Mutating a minibinder against an SbsA Ig-like domain-containing protein

Target, a bacterial SbsA Ig-like domain-containing protein: MKFLKRIQILAILPFMLFLGCSNDDEPTGGDETSPIITGTNPLDNATDVARNKSISITFNEEMSLASFTSTSFTLKQGTTPVAGSVQYADSTARFIPNNALSAGLVYTATVNTDVKDLAGNPIANNKVWTFTTGTKTGLTTVNLGSSANYVILAKTAINNSPTSAITGDMGLSPAATSFITGFGLTDATGYATTPQVTGKVYAADMVPPTNTNLTTAVENMITAYNDAAGRPTPDFLELGTGSIGGMTLDAGLYKWTNTVSMASDVTLSGSADDVWIFQIDGDMTMSSAMKITLTGGAQAKNIFWQVAGSVALGTTSHFEGVILCMTGITMQTGATINGRLLAQTAVILDSNAVTKR

Starting binder, 76 residues: MTEEEQKKLIIDDYYKALENLFKFAMKNPSMSLENVEKQARKLADEMIEYGEDPKKVEKVIENLLKKLKEKRKEKK

This is the structural model for those sequences.
Amino acid sequence: MKFLKRIQILAILPFMLFLGCSNDDEPTGGDETSPIITGTNPLDNATDVARNKSISITFNEEMSLASFTSTSFTLKQGTTPVAGSVQYADSTARFIPNNALSAGLVYTATVNTDVKDLAGNPIANNKVWTFTTGTKTGLTTVNLGSSANYVILAKTAINNSPTSAITGDMGLSPAATSFITGFGLTDATGYATTPQVTGKVYAADMVPPTNTNLTTAVENMITAYNDAAGRPTPDFLELGTGSIGGMTLDAGLYKWTNTVSMASDVTLSGSADDVWIFQIDGDMTMSSAMKITLTGGAQAKNIFWQVAGSVALGTTSHFEGVILCMTGITMQTGATINGRLLAQTAVILDSNAVTKR
Amino acid sequence: MTEEEQKKLIIDDYYKALENLFKFAMKNPSMSLENVEKQARKLADEMIEYGEDPKKVEKVIENLLKKLKEKRKEKK
């Protein structure tokens, strides 16, 4: 009696379970392959690693967030565990030490076979790599002060060929509202609005506190530019002789005495706390349709481009980070940015999306 | 404020941008004199578009370049 009911129920249940299993097994191509590790940061056997470095590992596909734990991703000094937390986003896991690592010591990172893709396939083998710390802590963010209240801040003009999509606030000082063009502004008290901007538009001829706030923001922008430019001891000098297209760039301080060009795609690979500062004495140009891609949890708010010349972002290109420009920034038709346009002269737009994240 | 008064304010701000460019170059000897002059010429072209006198801008840039060259000789 129980056995016959079990057989009838099991026959129905196996059929329903088989359908469930078939769905899991029958996506086109069936994902039964182990995920592949595409990189680590620090690199295996890296030396002179910053004592405040987060440790990351990147995969060729999305992984199960839940599979990354303080057990499956570990850091050790010899046999001694390092206390930290584990994060995962965008095909990259990070181990974040609670405290700065000790100087001049070898650390071993391990990601074990408990980690798996969304289909449940584990990595084929434990991933084990080592690095040696140096004596210094890593790069800190540039303090934007009140210039951070603006996704676009300029001094002489903000000229737009519609239709742009600006997410955030815009400011112009000391130039007046009449030098913000192509938005079809609707005046209000102390600001203006347009369908092309989600926030408010501010200019120097507007009533207090707008004019005072903009004066302070422009001073803060110039201070931030000088802070970024003044960071000493670049990690990388004259990389690619200014031609950086096709490169994957780790977090750190970069210096060029000439123009920097991105004639092909660029990848910035790092963790959420990692900082890039690019010091450029010349111009910065990005060719049409090229893009900057962030991997490993890198955040655009921690990426700073200090440009002593001018910036030109080519048609349909995609840029990432905060631009601190001594002169003007031009976004050509359909170019996009995740970040800020902070120019000491003009910002020129043509049907652009500008978003801060 | 008239359009002409607004353009004059913009021109004055471009003169401040020139000063800032040269202050930056004085603090950062890695920026070549050739590159400083290139960037200064871009600012000058913008000022001329707003109606500034080309001869006046040229004289200002020549004076700033002279000061920068003198400063860099003292450091060498």

All structures and binding outcomes here were computed predictions; nothing was measured experimentally. Residues numbered up to 76 below belong to the binder, and higher numbers to the target.

The site spanned several target loops and a helix. The binder's first helix laid Q6, I10 and Y14 across a patch including T156, A175 and F179, paired D13 with K155, and set F24 among Y225, A229, A308 and M326. The following loop met D281 through S30 and M31. The second helix presented K38, Q39 and K42 to the acidic D283.

Trial 1. K42->R changed a second-helix lysine that formed a salt bridge with target D283 and a hydrogen bond with S310. With this mutation, the binder's predicted hold on the target tightened, and the variant became the parent. Arginine kept both interactions and also packed against S310. Its broad guanidinium group probably spanned the two partners better than lysine's amine.

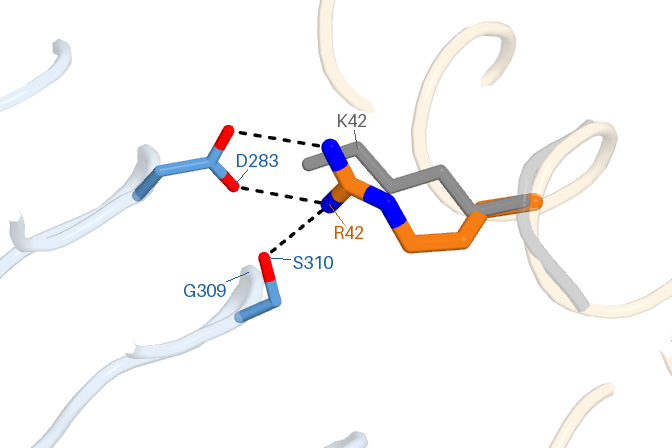
K42->R beside target D283, G309 and S310, with the old side chain gray, the new one orange and target residues blue. Dashes in these pictures mark polar contacts in a single prediction; the text counts only contacts that most of the models share.

Trial 2. L21->F, N28->H, K38->H and Y50->L were made together. In the parent, L21 grazed target M326, loop residue N28 hydrogen-bonded to K255 and D281, K38 paired with D283, and Y50 rested on F179. With this set included, the binder was predicted to fall far short of the parent. F21 packed against M326, but the other three new residues made only glancing contacts. Q6 gained contacts with A176, while S30 lost its bond to K255 and M31 left A308. Disruption of the loop was a plausible cause, though no mutation was isolated.

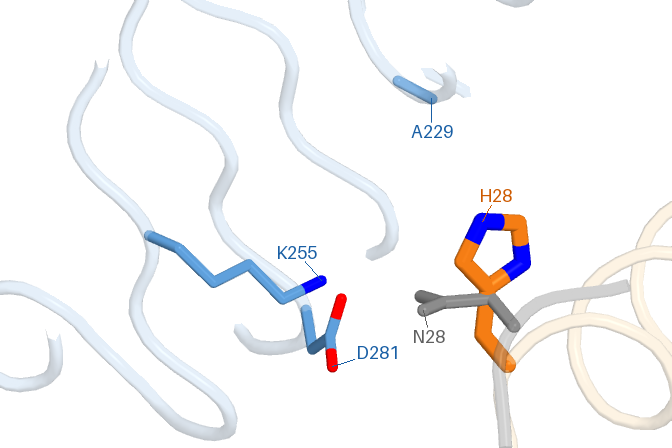
N28->H with target A229, K255 and D281.

Trial 3. N28->D alone replaced the loop amide that bonded to target K255 and D281. The computed verdict was strongly detrimental. The binder could not be placed reliably, so new contacts were unknown. Aspartate has nearly the shape of asparagine, which suggested that the cost came from losing a hydrogen-bond donor or putting negative charge beside D281.

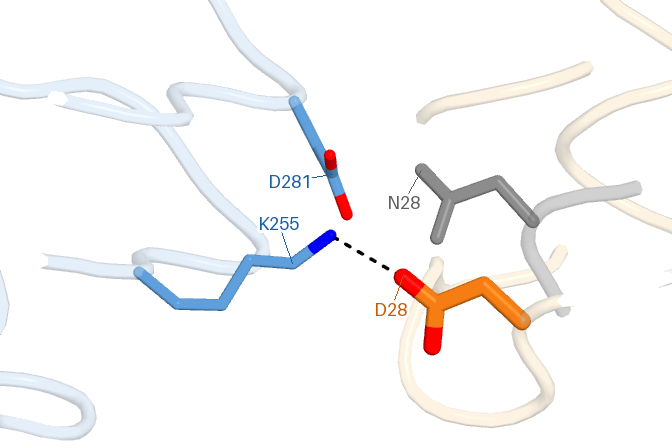
N28->D with target K255 and D281.

Trial 4. Q6->K, N28->Y, Q39->T and E62->K were combined. Q6 had hydrogen-bonded to target S178 and touched F179, N28 had bridged K255 and D281, and Q39 had bonded to D283 while lying against G309. E62, in the third helix, had no lasting target contact. With these mutations, the modelled hold loosened sharply, and no dependable bound arrangement emerged. Replacing N28 again was a likely contributor, but the four effects could not be separated.

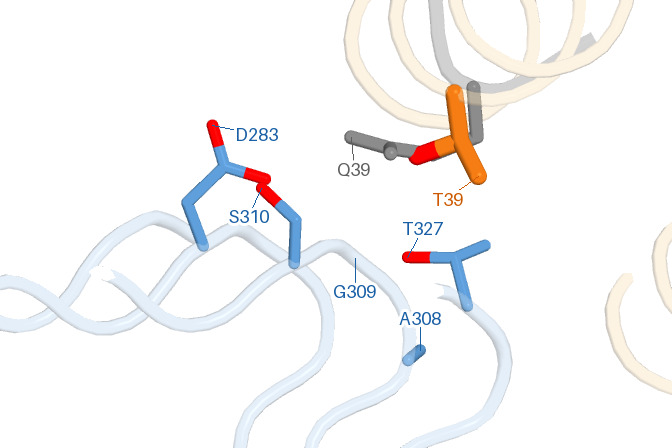
Q39->T with target D283, A308, G309, S310 and T327.

Trial 5. Q6->D put an acid early in the first helix, where glutamine met target S178 and F179. Carrying it, the binder was expected to underperform the parent. D6 kept both contacts, while L43 in the second helix lost its packing against T327. The local contacts did not explain the decline.

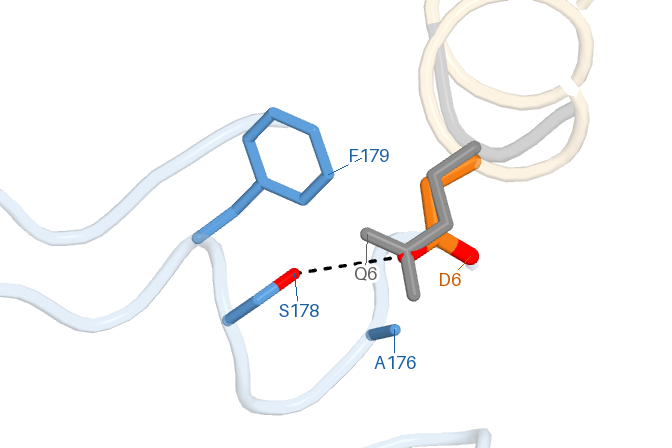
Q6->D with target A176, S178 and F179.

Trial 6. N28->L exchanged the loop's hydrogen-bond partner for target K255 and D281 for a similarly sized hydrophobic residue. The prediction judged the variant highly detrimental and gave no trustworthy complex. Since leucine is uncharged, repulsion alone could not explain this position's sensitivity. The neutral amide, able to accept a bond from lysine and donate one to aspartate, seemed to be what mattered.

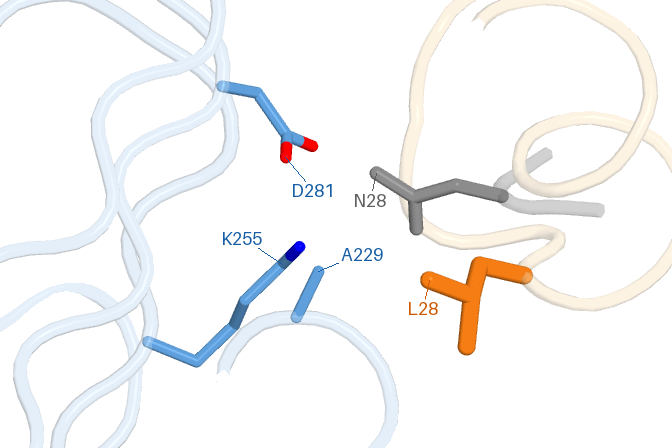
N28->L with target A229, K255 and D281.

Trial 7. L9->I, N20->D, F24->Y and R42->E altered both interface helices. L9 had touched target P174, N20 had brushed I222, M326 and Q344, F24 had occupied the hydrophobic patch around Y225, and R42 had engaged D283 and S310. With these changes, the predicted grip weakened greatly. I9 still touched P174 and D20 remained peripheral. Y24 gained hydrogen bonds to D281 and Q306 but lost A229, and binder N35 switched from D281 to N258. E42 put like charges together at D283, the most evident liability, although it was not tested alone.

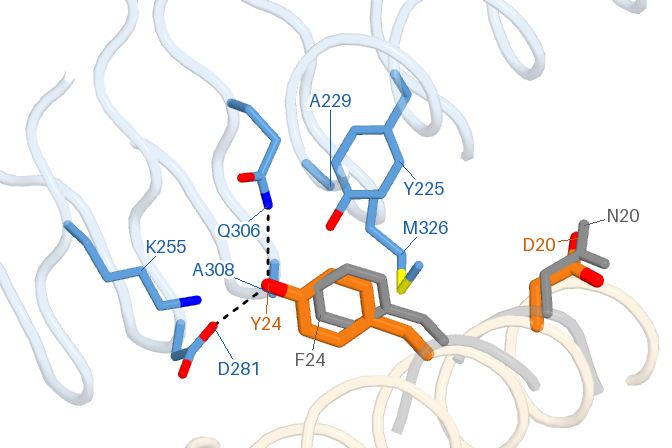
F24->Y and N20->D with target Y225, A229, K255, D281, Q306, A308 and M326.

Trial 8. K38->Y replaced a second-helix lysine that was salt-bridged to target D283. With tyrosine there, the binder was predicted to track the parent closely, and the parent was kept. Y38 only skimmed D283, and R42 lost its packing against S310. The K38 bridge appeared dispensable, perhaps because R42 still supplied a positive partner for D283.

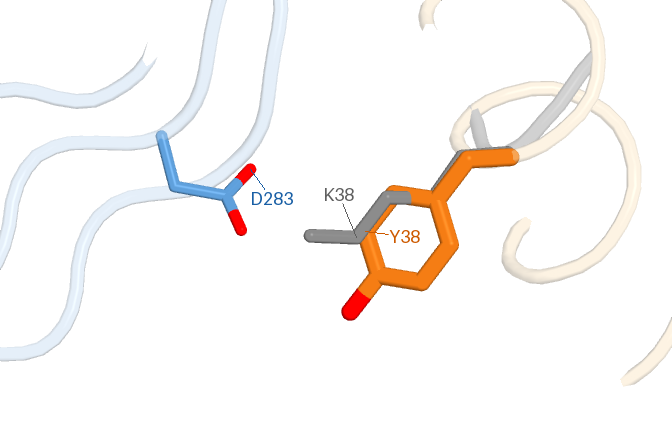
K38->Y with target D283.

Trial 9. Q6->K, I10->V, Q39->T and E46->M came together. Q6 had contacted target S178 and F179, I10 had nestled among T156, A175 and F179, Q39 had met D283 and G309, and E46 had just reached T345. The computed verdict was severely detrimental, with no reliable placement to inspect. This set shared Q6->K and Q39->T with trial 4, but neither trial singled out a cause.

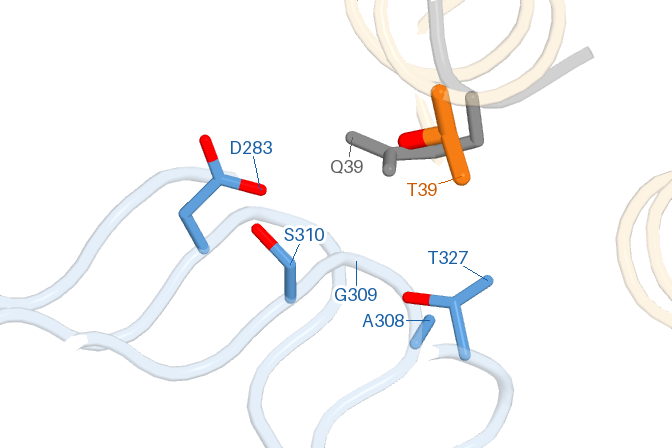
Q39->T among target D283, A308, G309, S310 and T327.

Trial 10. A17->G, N28->D, M31->I and Y50->Q were applied. A17 had lightly touched target T345, N28 had bonded to K255 and D281, and Y50 had leaned on F179. M31 had packed against D281 and A308, with a backbone hydrogen bond to D281. With this group, the modelled hold became far looser, and the binder's position was uncertain. N28->D had been very damaging alone and may have been sufficient here.

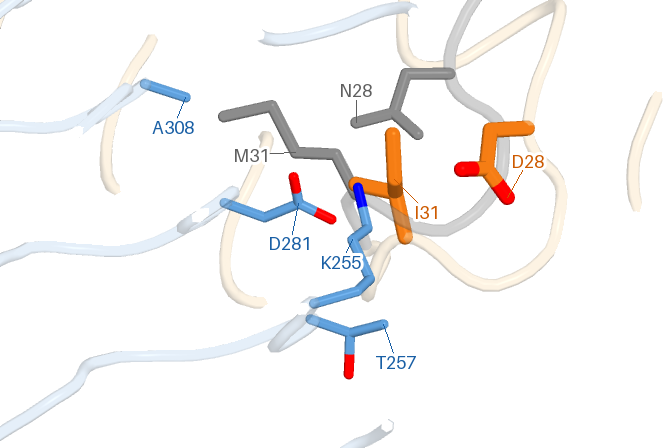
M31->I and N28->D with target K255, T257, D281 and A308.

Trial 11. M31->K introduced a charge where the loop methionine lay against target D281 and A308. With lysine present, the binder was expected to trail the parent by a wide margin. No credible bound structure resulted, despite the nearby acid. Possibly this spot needed nonpolar packing, or the new charge sat too near target K255.

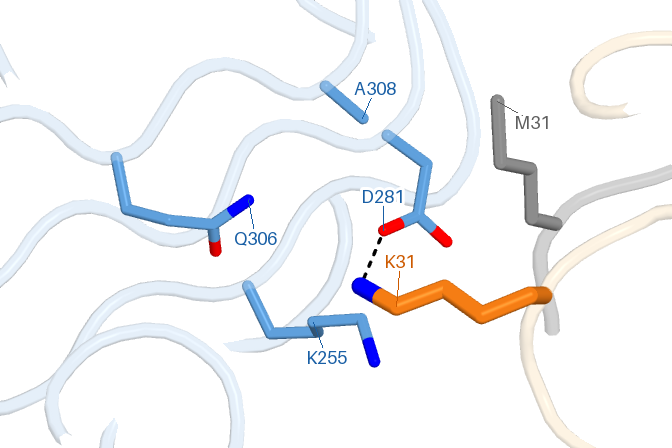
M31->K with target K255, D281, Q306 and A308.

Trial 12. Q6->K, L9->I and I10->V in the first helix were joined by E37->K in the second. Q6 had met target S178 and F179, L9 had touched P174, and I10 had contacted T156, A175 and F179. E37 had no consistent target partner. The predicted verdict was beneficial, and this variant became the parent. K6 packed against A176 and F179 without the S178 bond, I9 and V10 kept their predecessors' partners, and K37 stayed off the interface. Binder L21 gained packing against M326. A subtly better fit of the first helix or the more positive charge may have helped, but no single mutation could be credited. In hindsight, Q39->T looked more suspect than Q6->K in trials 4 and 9.

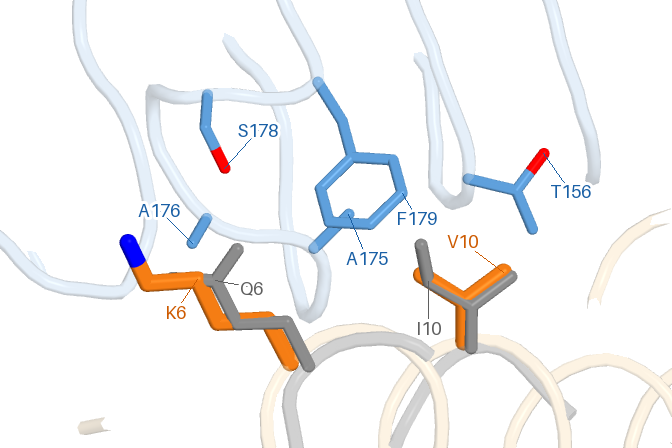
I10->V and Q6->K with target T156, A175, A176, S178 and F179.

Trial 13. Y50->L shrank the second-helix residue resting on target F179. With leucine included, predicted binding stayed close to that of the parent, which was retained. L50 scarcely reached F179, K6 lost its contact there, and R42 no longer packed against S310. The tyrosine's contact apparently contributed little.

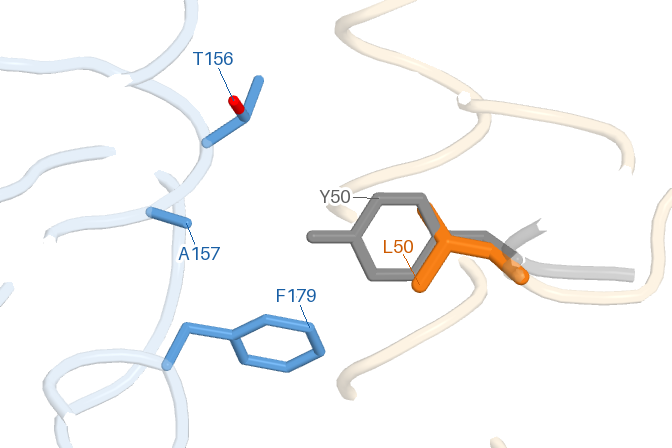
Y50->L with target T156, A157 and F179.

Trial 14. Q39->F placed a ring where glutamine bonded to target D283 and touched G309. With this mutation, the computed hold was essentially unchanged, and the parent stayed. F39 lay across G282, D283, A308 and G309. Binder N35 traded its bond to the D281 backbone for one to N258, and R42 lost its S310 packing. Broader surface contact may have offset the missing hydrogen bond, something a short threonine would be less able to do.

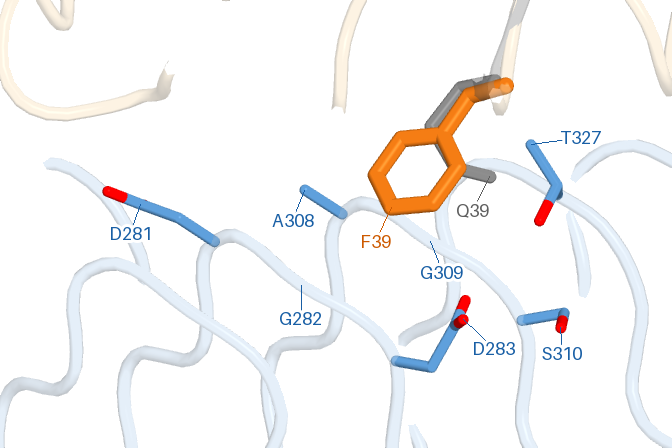
Q39->F with target D281, G282, D283, A308, G309, S310 and T327.

The best design came from trial 12 and carried Q6->K, L9->I, I10->V, E37->K and K42->R. It was predicted to bind better than the start, with a confidently modelled interface.

Final binder: MTEEEKKKIVIDDYYKALENLFKFAMKNPSMSLENVKKQARRLADEMIEYGEDPKKVEKVIENLLKKLKEKRKEKK

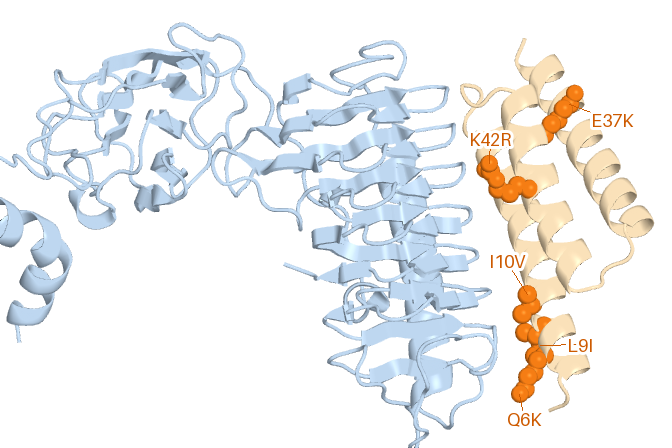
The final complex, with the target pale blue, the binder pale orange and side chains that differ from the start as orange spheres.

The predictions favored keeping the binder loop that faced target K255 and D281. Position 28 preferred asparagine, although it was not among the final model's main contacts, and position 31 preferred methionine to lysine. Opposite target D283 and S310, position 42 favored arginine. The best design also kept an acid at 13 against K155, hydrogen-bonding residues at 14, 30 and 35, branched hydrophobic residues at 9 and 10 near P174 and F179, and L21 and F24 against M326, though none of these was tested singly. There was more latitude at 38, 39 and 50, which accepted tyrosine, phenylalanine and leucine, respectively. The predictions argued against replacing N28, against lysine at 31 and against aspartate at 6. Evidence from combined mutations also cautioned, less firmly, against an acid at 42 and threonine at 39.